# Design review: an antibody Fv against a Flavobacteriales HTH domain-containing protein

The starting design was an antibody Fv modelled against an HTH domain-containing protein from Flavobacteriales, lying across a surface of helix, strand and loop.

Target sequence: MRIRTIQKLIDLITQENTGNAKKISVLLGISERMVYKYLQILKQDFNAPVVFCRKKNSYVYTEKGNLNLYWQKK

Starting design: VH: QVQLVESGGGLVKPGGSLRLSCAASGFTFSSKRMSWVRQAPGKGLEWVGRIRSKANSYTTDYAAPVKGRFTFSRDDSKNTLYLQMSSLKTEDTALYYCTTRLFDPIDDSGLTYYWGQGTLVTVSS VL: DIQMTQSPSSLSASVGDRVTITCRASQSISSYLNWYQQKPGKAPKFLIYAADLLKGGVPSRFRGSGSGTDFTLTISSLQPEDFATYYCQQGYSSPWTFGQGTKVEIK

Predicted starting complex, target first:
């Protein structure tokens, strides 16, 4: 997993400006398969509330929140 | 499938303590935010708080009426969420639910929220 | 804290009626709003997230709308199984408060 690439995906979702997986693939310079893999990581491993919204033609968050990829406070 | 089962409710006097448990199954508990919601008899739903996953440092947040008196914890090895209540008041009388947000396991089709059936806490002299 | 105010507190309706329930936030919550249905003696059942996205399996007669501070839940043709109490909940800022509920009763 490339940390810089997944952070770009997180930012695009926050802006509600991702397009579908094909557009994300082009924007991030990765395969569609990798796009789905990164989305699955956000959903399952980080419990991020990401869904595809057909109206906005974008992946969106359904709750306001942040992902913390590196530093975990104890 | 997905199941949340609360336990540990009962009758307790004001000022007392009680520990609730929520046993989870059918999903990857260790990566999910868990929440408590309560409902006083005949009343609406009230958010009590949430505890995040290990990846989010187990951070907690509490509604103001319970802050300082309630403590959430979780044991990911036992798939169990806990609510430690202390300094209980009559206004804490409620049915206590644990709840979690999950994704449809098939694809990007949506979200759902699972709820247990609740455990009743009665705080009365 | 963000206050969520539902109206009406209760309503009476007949099967087939169009029912509209409103939920007003004390400040903007963007579209971070859930709707739940609760029948007596049961845990709440999730219906809608992000103001207007239906959970899988929720009948299409349910529709959510709104953004900012004003939100609605509409049931286009009320069915016998829809008599219940409905709650909104904001997901914008902790605490993630619920509305006080709207009871939909048979006329």
């Amino acid at each position: 997993m490339r940390i810089r690439t997944i952070q770009k995906l997180i930012d695009l979702i926050t802006q509600e400006n991702t397009g579908n997986a094909k557009k994300i693939s082009v924007l991030l310079g990765i395969s569609e398969r990798m796009v789905y893999k990164y989305l699955q990581i956000l959903k399952q491993d980080f419990n991020a509330p990401v869904v595809f919204c057909r109206k906005k033609n974008s992946y969106v968050y359904t709750e306001k929140g942040n992902l913390n990829l590196y530093w975990q406070k104890k | 499938q997905v199941q949340l089962v609360e336990s540990g409710g009962g009758l307790v006097k004001p000022g007392g303590s009680l520990r609730l448990s929520c046993a989870a199954s059918g999903f990857t508990f260790s990566s999910k935010r868990m929440s408590w919601v309560r409902q006083a008899p005949g009343k609406g739903l009230e958010w009590v708080g949430r505890i995040r996953s290990k990846a989010n440092s187990y951070t907690t947040d509490y509604a103001a009426p319970v802050k300082g008196r309630f403590t959430f914890s979780r044991d990911d090895s036992k798939n169990t969420l806990y609510l430690q209540m202390s300094s209980l008041k009559t206004e804490d009388t409620a049915l206590y639910y644990c709840t979690t947000r999950l994704f449809d396991p098939i694809d990007d089709s949506g979200l759902t929220y699972y709820w247990g059936q609740g455990t009743l806490v009665t705080v009365s002299s | 804290d963000i206050q969520m105010t539902q109206s009406p507190s209760s309503l009476s309706a007949s099967v087939g009626d169009r029912v509209t329930i409103t939920c007003r936030a004390s400040q903007s919550i963007s579209s971070y709003l859930n709707w739940y249905q609760q029948k007596p003696g049961k845990a709440p059942k999730f219906l809608i997230y992000a103001a207007d996205l239906l959970k899988g399996g929720v009948p299409s007669r349910f529709r959510g709308s709104g953004s900012g501070t004003d939100f609605t839940l509409t049931i286009s043709s009320l069915q016998p199984e829809d008599f219940a109490t409905y709650y909104c909940q904001q997901g914008y800022s902790s605490p993630w408060t619920f509305g006080q509920g709207t009871k939909v009763e048979i006329k």

Every structure and binding outcome here was predicted, and nothing was measured. HC and LC mark the binder's heavy and light chains, and numbering runs sequentially along each chain.

In CDR-H1, HC Ser31 hydrogen-bonded to the backbone of target Gln44, while HC Lys32 and Arg33 met target Asn47. Target Glu63 formed salt bridges with HC Arg33 and Arg101 and a hydrogen bond with HC Tyr113. In CDR-H3, HC Phe103 rested on target Lys43, Ala48 and Pro49, HC Asp108 engaged target Lys43 and Tyr59, and HC Leu111 covered target Pro49, Val51 and Thr62. LC Tyr32, Tyr49, Gly91 and Tyr92 lined the target's Thr62–Lys64 loop, and LC Asp52 paired with target Lys55.

## Step 1: HC Arg33→Tyr

HC Arg33→Tyr was expected to leave affinity about the same. The arginine's salt bridge to target Glu63 and backbone hydrogen bond to Asn47 gave way to tyrosine packing against Asn47. HC Ser31 picked up a backbone hydrogen bond to that asparagine, so gains and losses may have balanced. The starting design remained the working design.

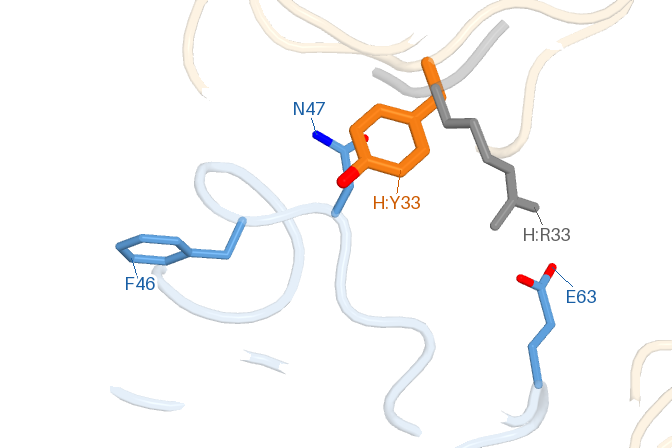
HC Arg33→Tyr, with the old side chain gray, the new one orange, and target Phe46, Asn47 and Glu63 blue. Here and below, any dashes link polar atoms that lie close in one sampled model; a bond that most other predictions lack is treated as absent in the text.

## Step 2: HC Arg33→Trp, Ala55→Ser and Ser57→Gly

Combining HC Arg33→Trp, Ala55→Ser and Ser57→Gly made little difference to expected affinity. Tryptophan made the same trade as tyrosine, and HC Ser31 again bonded to target Asn47. In CDR-H2, HC Ser55 hydrogen-bonded to the backbone of target Asp45, while HC Gly57 gave up a glancing contact with the target's C-terminal end. None was kept.

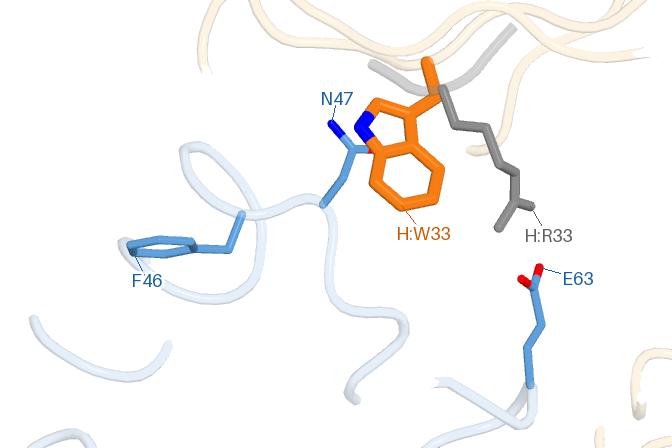
HC Arg33→Trp beside target Phe46, Asn47 and Glu63.

## Step 3: HC Phe103→Val

HC Phe103→Val was expected to enhance affinity greatly. Valine stayed against target Lys43, let go of Ala48 and Pro49, and added a backbone hydrogen bond to Gln44. Its CDR-H3 neighbours also engaged: the HC Asp104 backbone bonded to target Lys43, and HC Pro105 settled against target Gln40 and Gln44. The bulky ring had probably held this loop away from the target helix. This became the working design.

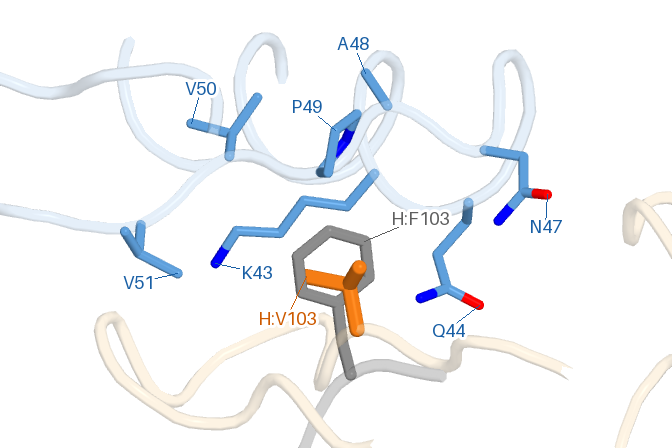
HC Phe103→Val among target Lys43, Gln44, Ala48 and Pro49.

## Step 4: HC Arg101→Val, Asp104→Pro and Leu111→Val

Together, HC Arg101→Val, Asp104→Pro and Leu111→Val were expected to reduce affinity sharply. The variant could not be placed reliably on the target, so only the old contacts offered clues. The arginine had linked target Asn47, Pro49 and Glu63, the aspartate's backbone had bonded to Lys43, and the leucine had covered Pro49, Val51 and Thr62. Shorter side chains, a lost salt bridge or a proline-constrained backbone could each have contributed. All were discarded.

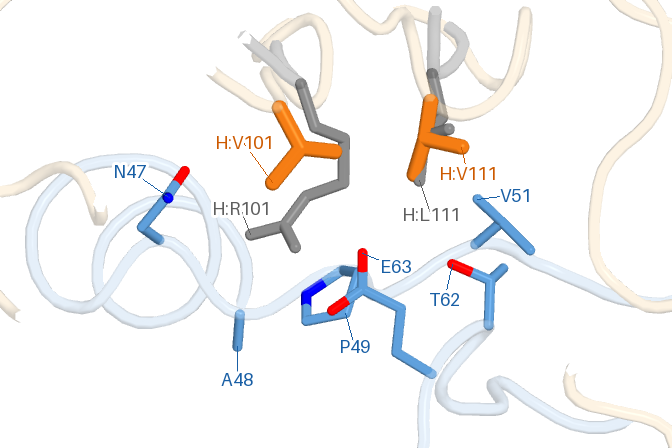
HC Leu111→Val and Arg101→Val with target Asn47, Pro49, Val51, Thr62 and Glu63.

## Step 5: HC Ser31→Asn

Expected affinity held steady with HC Ser31→Asn. Asparagine reproduced the serine's hydrogen bond to the backbone of target Gln44. Elsewhere, HC Arg101 gained a bond to target Asn47 and LC Leu53 met target Cys53, but HC Arg33 and Val103 lost their backbone bonds to the target. Serine stayed.

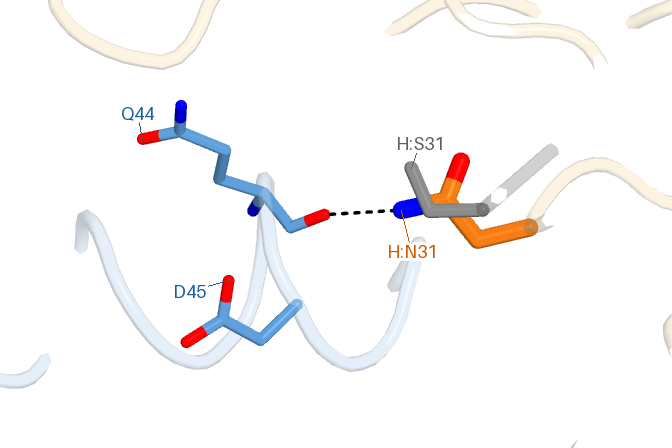
HC Ser31→Asn near target Gln44 and Asp45.

## Step 6: HC Arg33→Tyr, LC Tyr32→Phe and LC Gly91→Leu

HC Arg33→Tyr with LC Tyr32→Phe and Gly91→Leu was expected to enhance affinity. LC Leu91 kept the glycine's main-chain hydrogen bond with target Lys64 and added a side chain against Glu63. LC Phe32 covered target Thr62, Glu63 and Lys64 as tyrosine had. HC Tyr33 again exchanged the arginine's polar contacts for packing on target Asn47, to which HC Arg101 gained a hydrogen bond.

Filling space beside the target loop was a plausible cause, since HC Tyr33 alone had been neutral in the starting design, but neither LC mutation was tested separately. All three entered the working design.

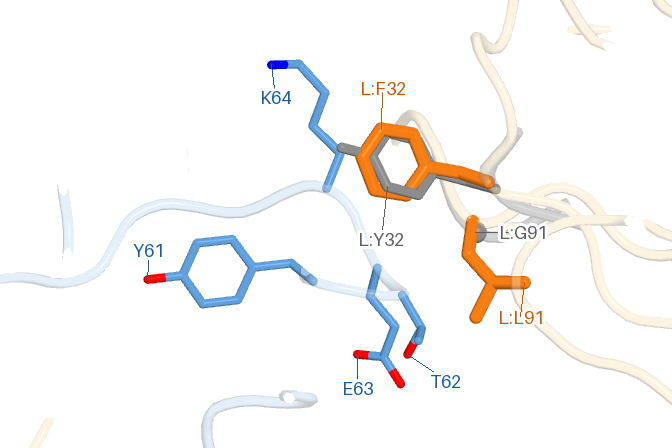
LC Tyr32→Phe and Gly91→Leu along target Tyr61, Thr62, Glu63 and Lys64.

## Step 7: HC Ser31→Asn

On the updated working design, HC Ser31→Asn was expected neither to enhance nor to reduce affinity. Either small polar side chain could donate a hydrogen bond to the backbone of target Gln44, and no other contact changed. The mutation was not retained.

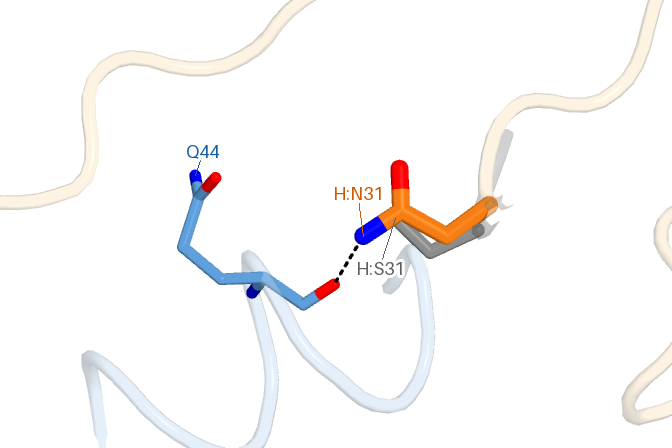
HC Ser31→Asn next to target Gln44.

## Step 8: HC Lys32→Thr

The CDR-H1 mutation HC Lys32→Thr was expected to enhance affinity. Lysine had by now only grazed target Gln44 and Asn47, whereas threonine sat against Asn47, and the HC Tyr33 backbone bonded to the same residue. The gain came despite lost hydrogen bonds from HC Ser31 and Val103 to target Gln44, and the loss of the recently added one from HC Arg101 to target Asn47. A short, branched side chain may have seated the loop better than a long, flexible one. Threonine was carried forward.

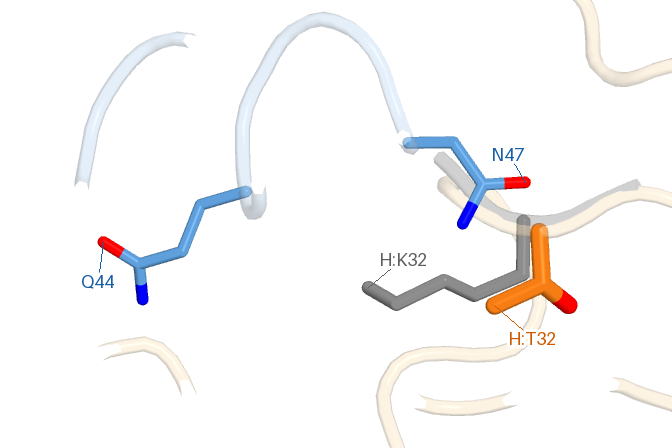
HC Lys32→Thr beside target Gln44 and Asn47.

## Step 9: HC Pro105→His

HC Pro105→His was expected to reduce affinity. Histidine touched and hydrogen-bonded to target Gln44 but lacked the proline's contact with Gln40, and HC Leu111 came off target Pro49. Proline's compact, rigid ring probably both fitted the helix and shaped CDR-H3, which a new hydrogen bond did not make up for. The working design kept proline.

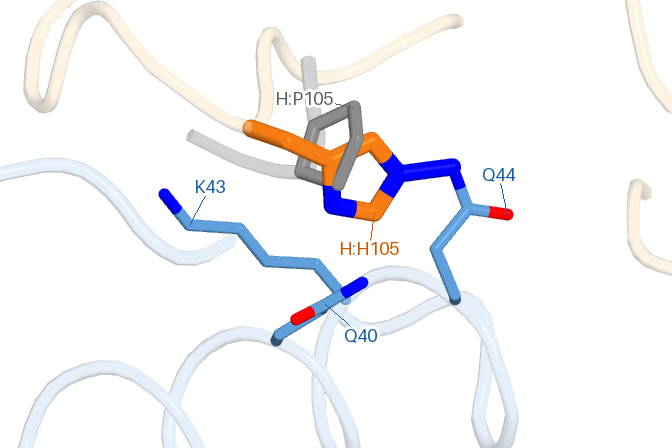
HC Pro105→His with target Gln40, Lys43 and Gln44.

## Step 10: HC Ser109→Arg

No real shift in affinity was expected from HC Ser109→Arg. Serine had made no lasting contact, and arginine brought a positive charge near target Arg54, while LC Leu53 gained contact with target Cys53. The flexible side chain may have kept repulsion small. It was not adopted.

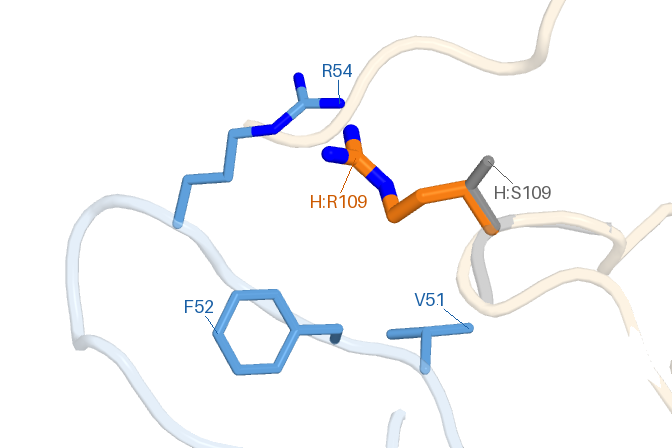
HC Ser109→Arg near target Val51, Phe52 and Arg54.

## Step 11: HC Ser31→Asn, Asp108→Leu and Ser109→Arg

HC Ser31→Asn, Asp108→Leu and Ser109→Arg left expected affinity roughly level. In the working design, HC Asp108 lay against target Phe52 and Tyr59 and hydrogen-bonded to both. Leucine instead made a backbone bond to target Lys43, and HC Asp104 and Pro105 lost their hold on the helix. HC Asn31 bonded to target Gln44, LC Leu53 met target Cys53, and HC Arg109 only skimmed the surface. The interface apparently rearranged without net benefit, and the set was dropped.

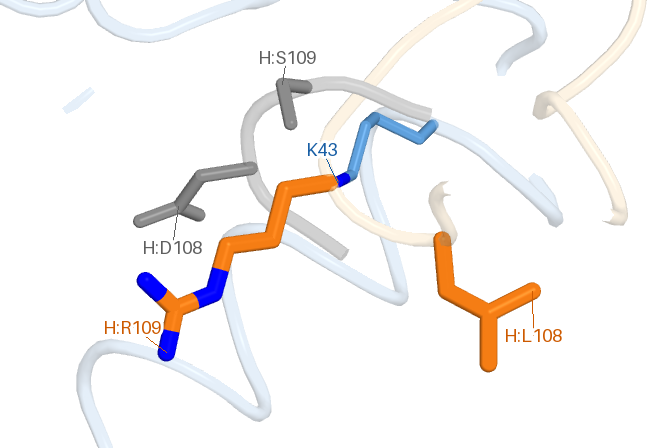
HC Asp108→Leu and Ser109→Arg near target Lys43, with the old binder laid onto the new pose.

## Step 12: HC Ser31→Asn, Arg52→Glu and Ile106→Thr

With HC Ser31→Asn, Arg52→Glu and Ile106→Thr, affinity was expected to stay much as it was. A backbone bond to target Asn47 passed from HC Tyr33 to HC Asn31, and HC Arg101 gained a bond there too. HC position 52 had no stable contact with either charge, and HC position 106 remained marginal. New backbone bonds from HC Pro105 and Asp107 to target Lys43 brought no evident advantage, so the working design stood.

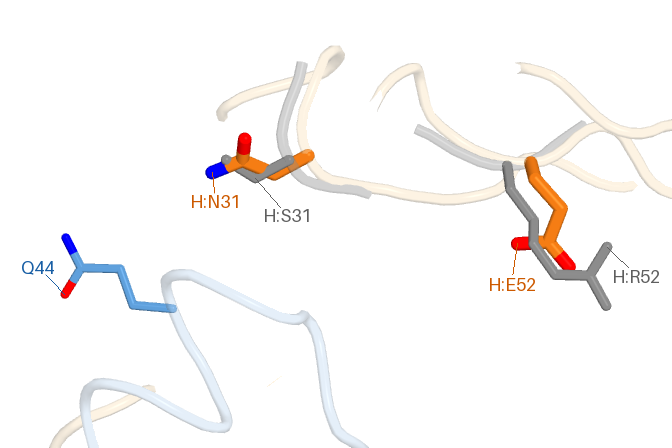
HC Ser31→Asn and Arg52→Glu, shown with target Gln44.

## Step 13: HC Ser31→Asn

Tried alone beside HC Thr32, HC Ser31→Asn had no appreciable effect on expected affinity. Like serine in this background, asparagine merely brushed target Gln44 and Asn47. The contact between LC Leu53 and target Cys53 reappeared, again without benefit. Serine was retained.

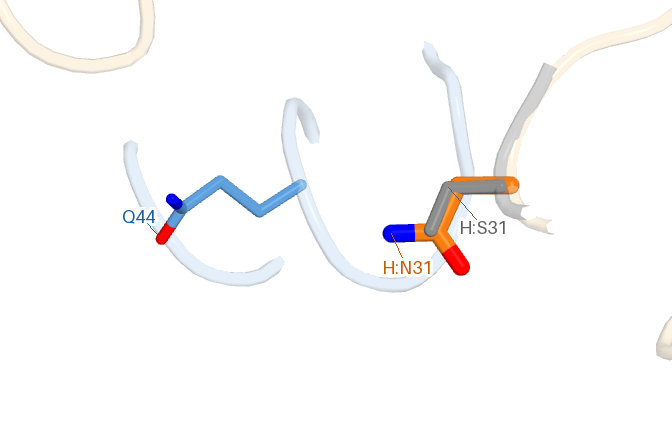
HC Ser31→Asn alongside target Gln44.

## Step 14: HC Asp108→Leu

By itself, HC Asp108→Leu was expected to preserve affinity. Contacts with target Phe52 and Tyr59 again gave way to a backbone bond with Lys43, and HC Asp104 and Pro105 disengaged, while HC Arg101 gained packing against target Glu63. The contacts did not explain why these losses cost so little. Aspartate stayed in the working design.

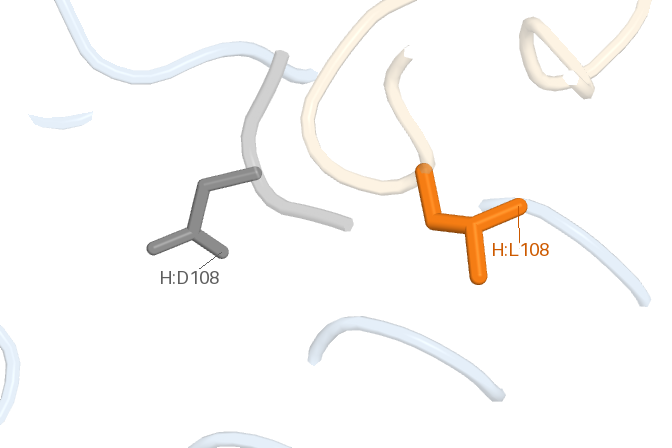
HC Asp108→Leu, with the old binder laid onto the new pose and no target residue close enough to draw.

## Step 15: HC Asp107→Trp

A reduction in affinity was expected from HC Asp107→Trp. Aspartate had scarcely reached target Lys43, whereas tryptophan bonded to it through the backbone and lay against target Tyr36 and Tyr59. These added contacts did not account for the result. Possibly the large ring strained the loop, or a negative charge suited the nearby lysine. The mutation was rejected.

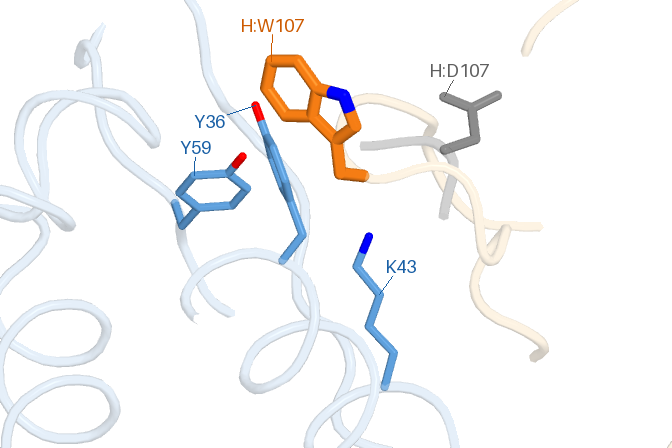
HC Asp107→Trp among target Tyr36, Lys43 and Tyr59.

## Step 16: HC Tyr33→Glu, Val103→Ile and Asp107→Leu

The combination of HC Tyr33→Glu, Val103→Ile and Asp107→Leu was expected to reduce affinity. Tyrosine had by this stage been touching and hydrogen-bonding to target Glu63, and glutamate put a like charge there instead. HC Tyr113 also lost its bond to target Glu63, and HC Arg101 its packing on target Asn47. HC Ile103 extended to target Asn47 and Pro49, and the HC Leu107 and Pro105 backbones bonded to target Lys43. Repulsion was a likely contributor, although the other mutations could have shared the blame. None was carried forward.

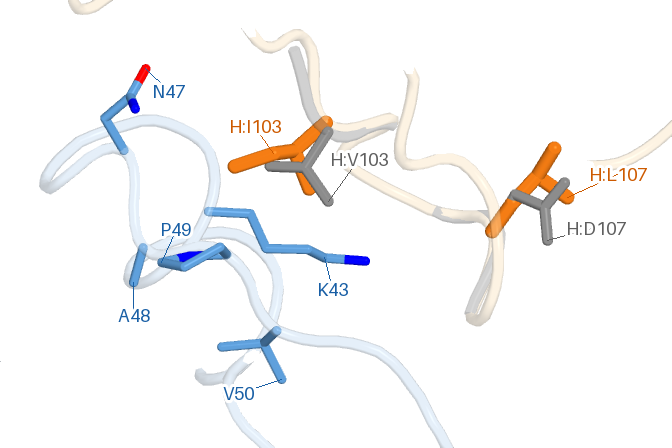
HC Val103→Ile and Asp107→Leu with target Lys43, Asn47 and Pro49.

## Step 17: HC Thr32→Val

HC Thr32→Val was expected to leave affinity essentially unchanged. Valine rested on target Asn47 just as the similarly shaped threonine had, suggesting that shape mattered more here than the hydroxyl. Threonine remained.

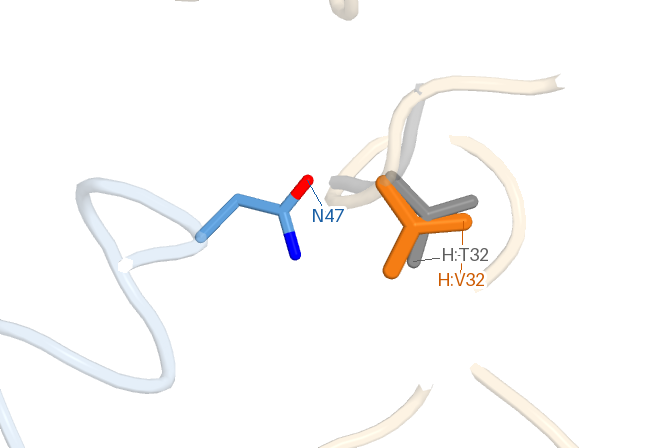
HC Thr32→Val against target Asn47.

## The final design

The best design was the one reached in step 8, carrying HC Lys32→Thr, Arg33→Tyr and Phe103→Val with LC Tyr32→Phe and Gly91→Leu. These mutations were expected to enhance affinity greatly over the start, though the interface was predicted with only moderate confidence.

Final design: VH: QVQLVESGGGLVKPGGSLRLSCAASGFTFSSTYMSWVRQAPGKGLEWVGRIRSKANSYTTDYAAPVKGRFTFSRDDSKNTLYLQMSSLKTEDTALYYCTTRLVDPIDDSGLTYYWGQGTLVTVSS VL: DIQMTQSPSSLSASVGDRVTITCRASQSISSFLNWYQQKPGKAPKFLIYAADLLKGGVPSRFRGSGSGTDFTLTISSLQPEDFATYYCQQLYSSPWTFGQGTKVEIK

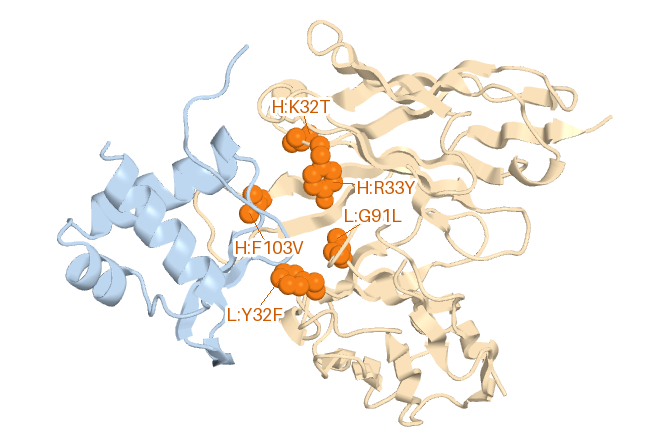
The whole final complex, with the target pale blue, the binder pale orange and side chains that differ from the start as orange spheres.

## What this target wanted from a binder

Against the target helix at Gln40, Lys43 and Gln44, the predictions favored compact CDR-H3 residues: valine at HC 103, the clearest single gain, and proline at HC 105. At target Asn47 they favored a small branched residue at HC 32, either threonine or valine.

Around target Glu63, the favored design offered positive charge and hydrogen-bond donors through HC Arg101, Tyr33 and Tyr113, with LC Phe32, Leu91 and Trp96 packed alongside. HC 33 had accepted arginine or an aromatic residue. HC Leu111 and LC Tyr49 gave hydrophobic cover to target Val51 and Thr62, and LC Asp52 kept its salt bridge to target Lys55. The substitutions tried at HC 31, 52, 55, 57, 106, 108 and 109 offered little, although several were tested only in combination.

The predictions argued against phenylalanine at HC 103, histidine at HC 105 and tryptophan at HC 107. On the evidence of combined mutations, they also discouraged an acid at HC 33, and shortening HC Arg101 and Leu111 alongside a proline at HC 104. Overall, they appeared to favor closely seated loops over extra contacts from bulkier CDR-H3 side chains.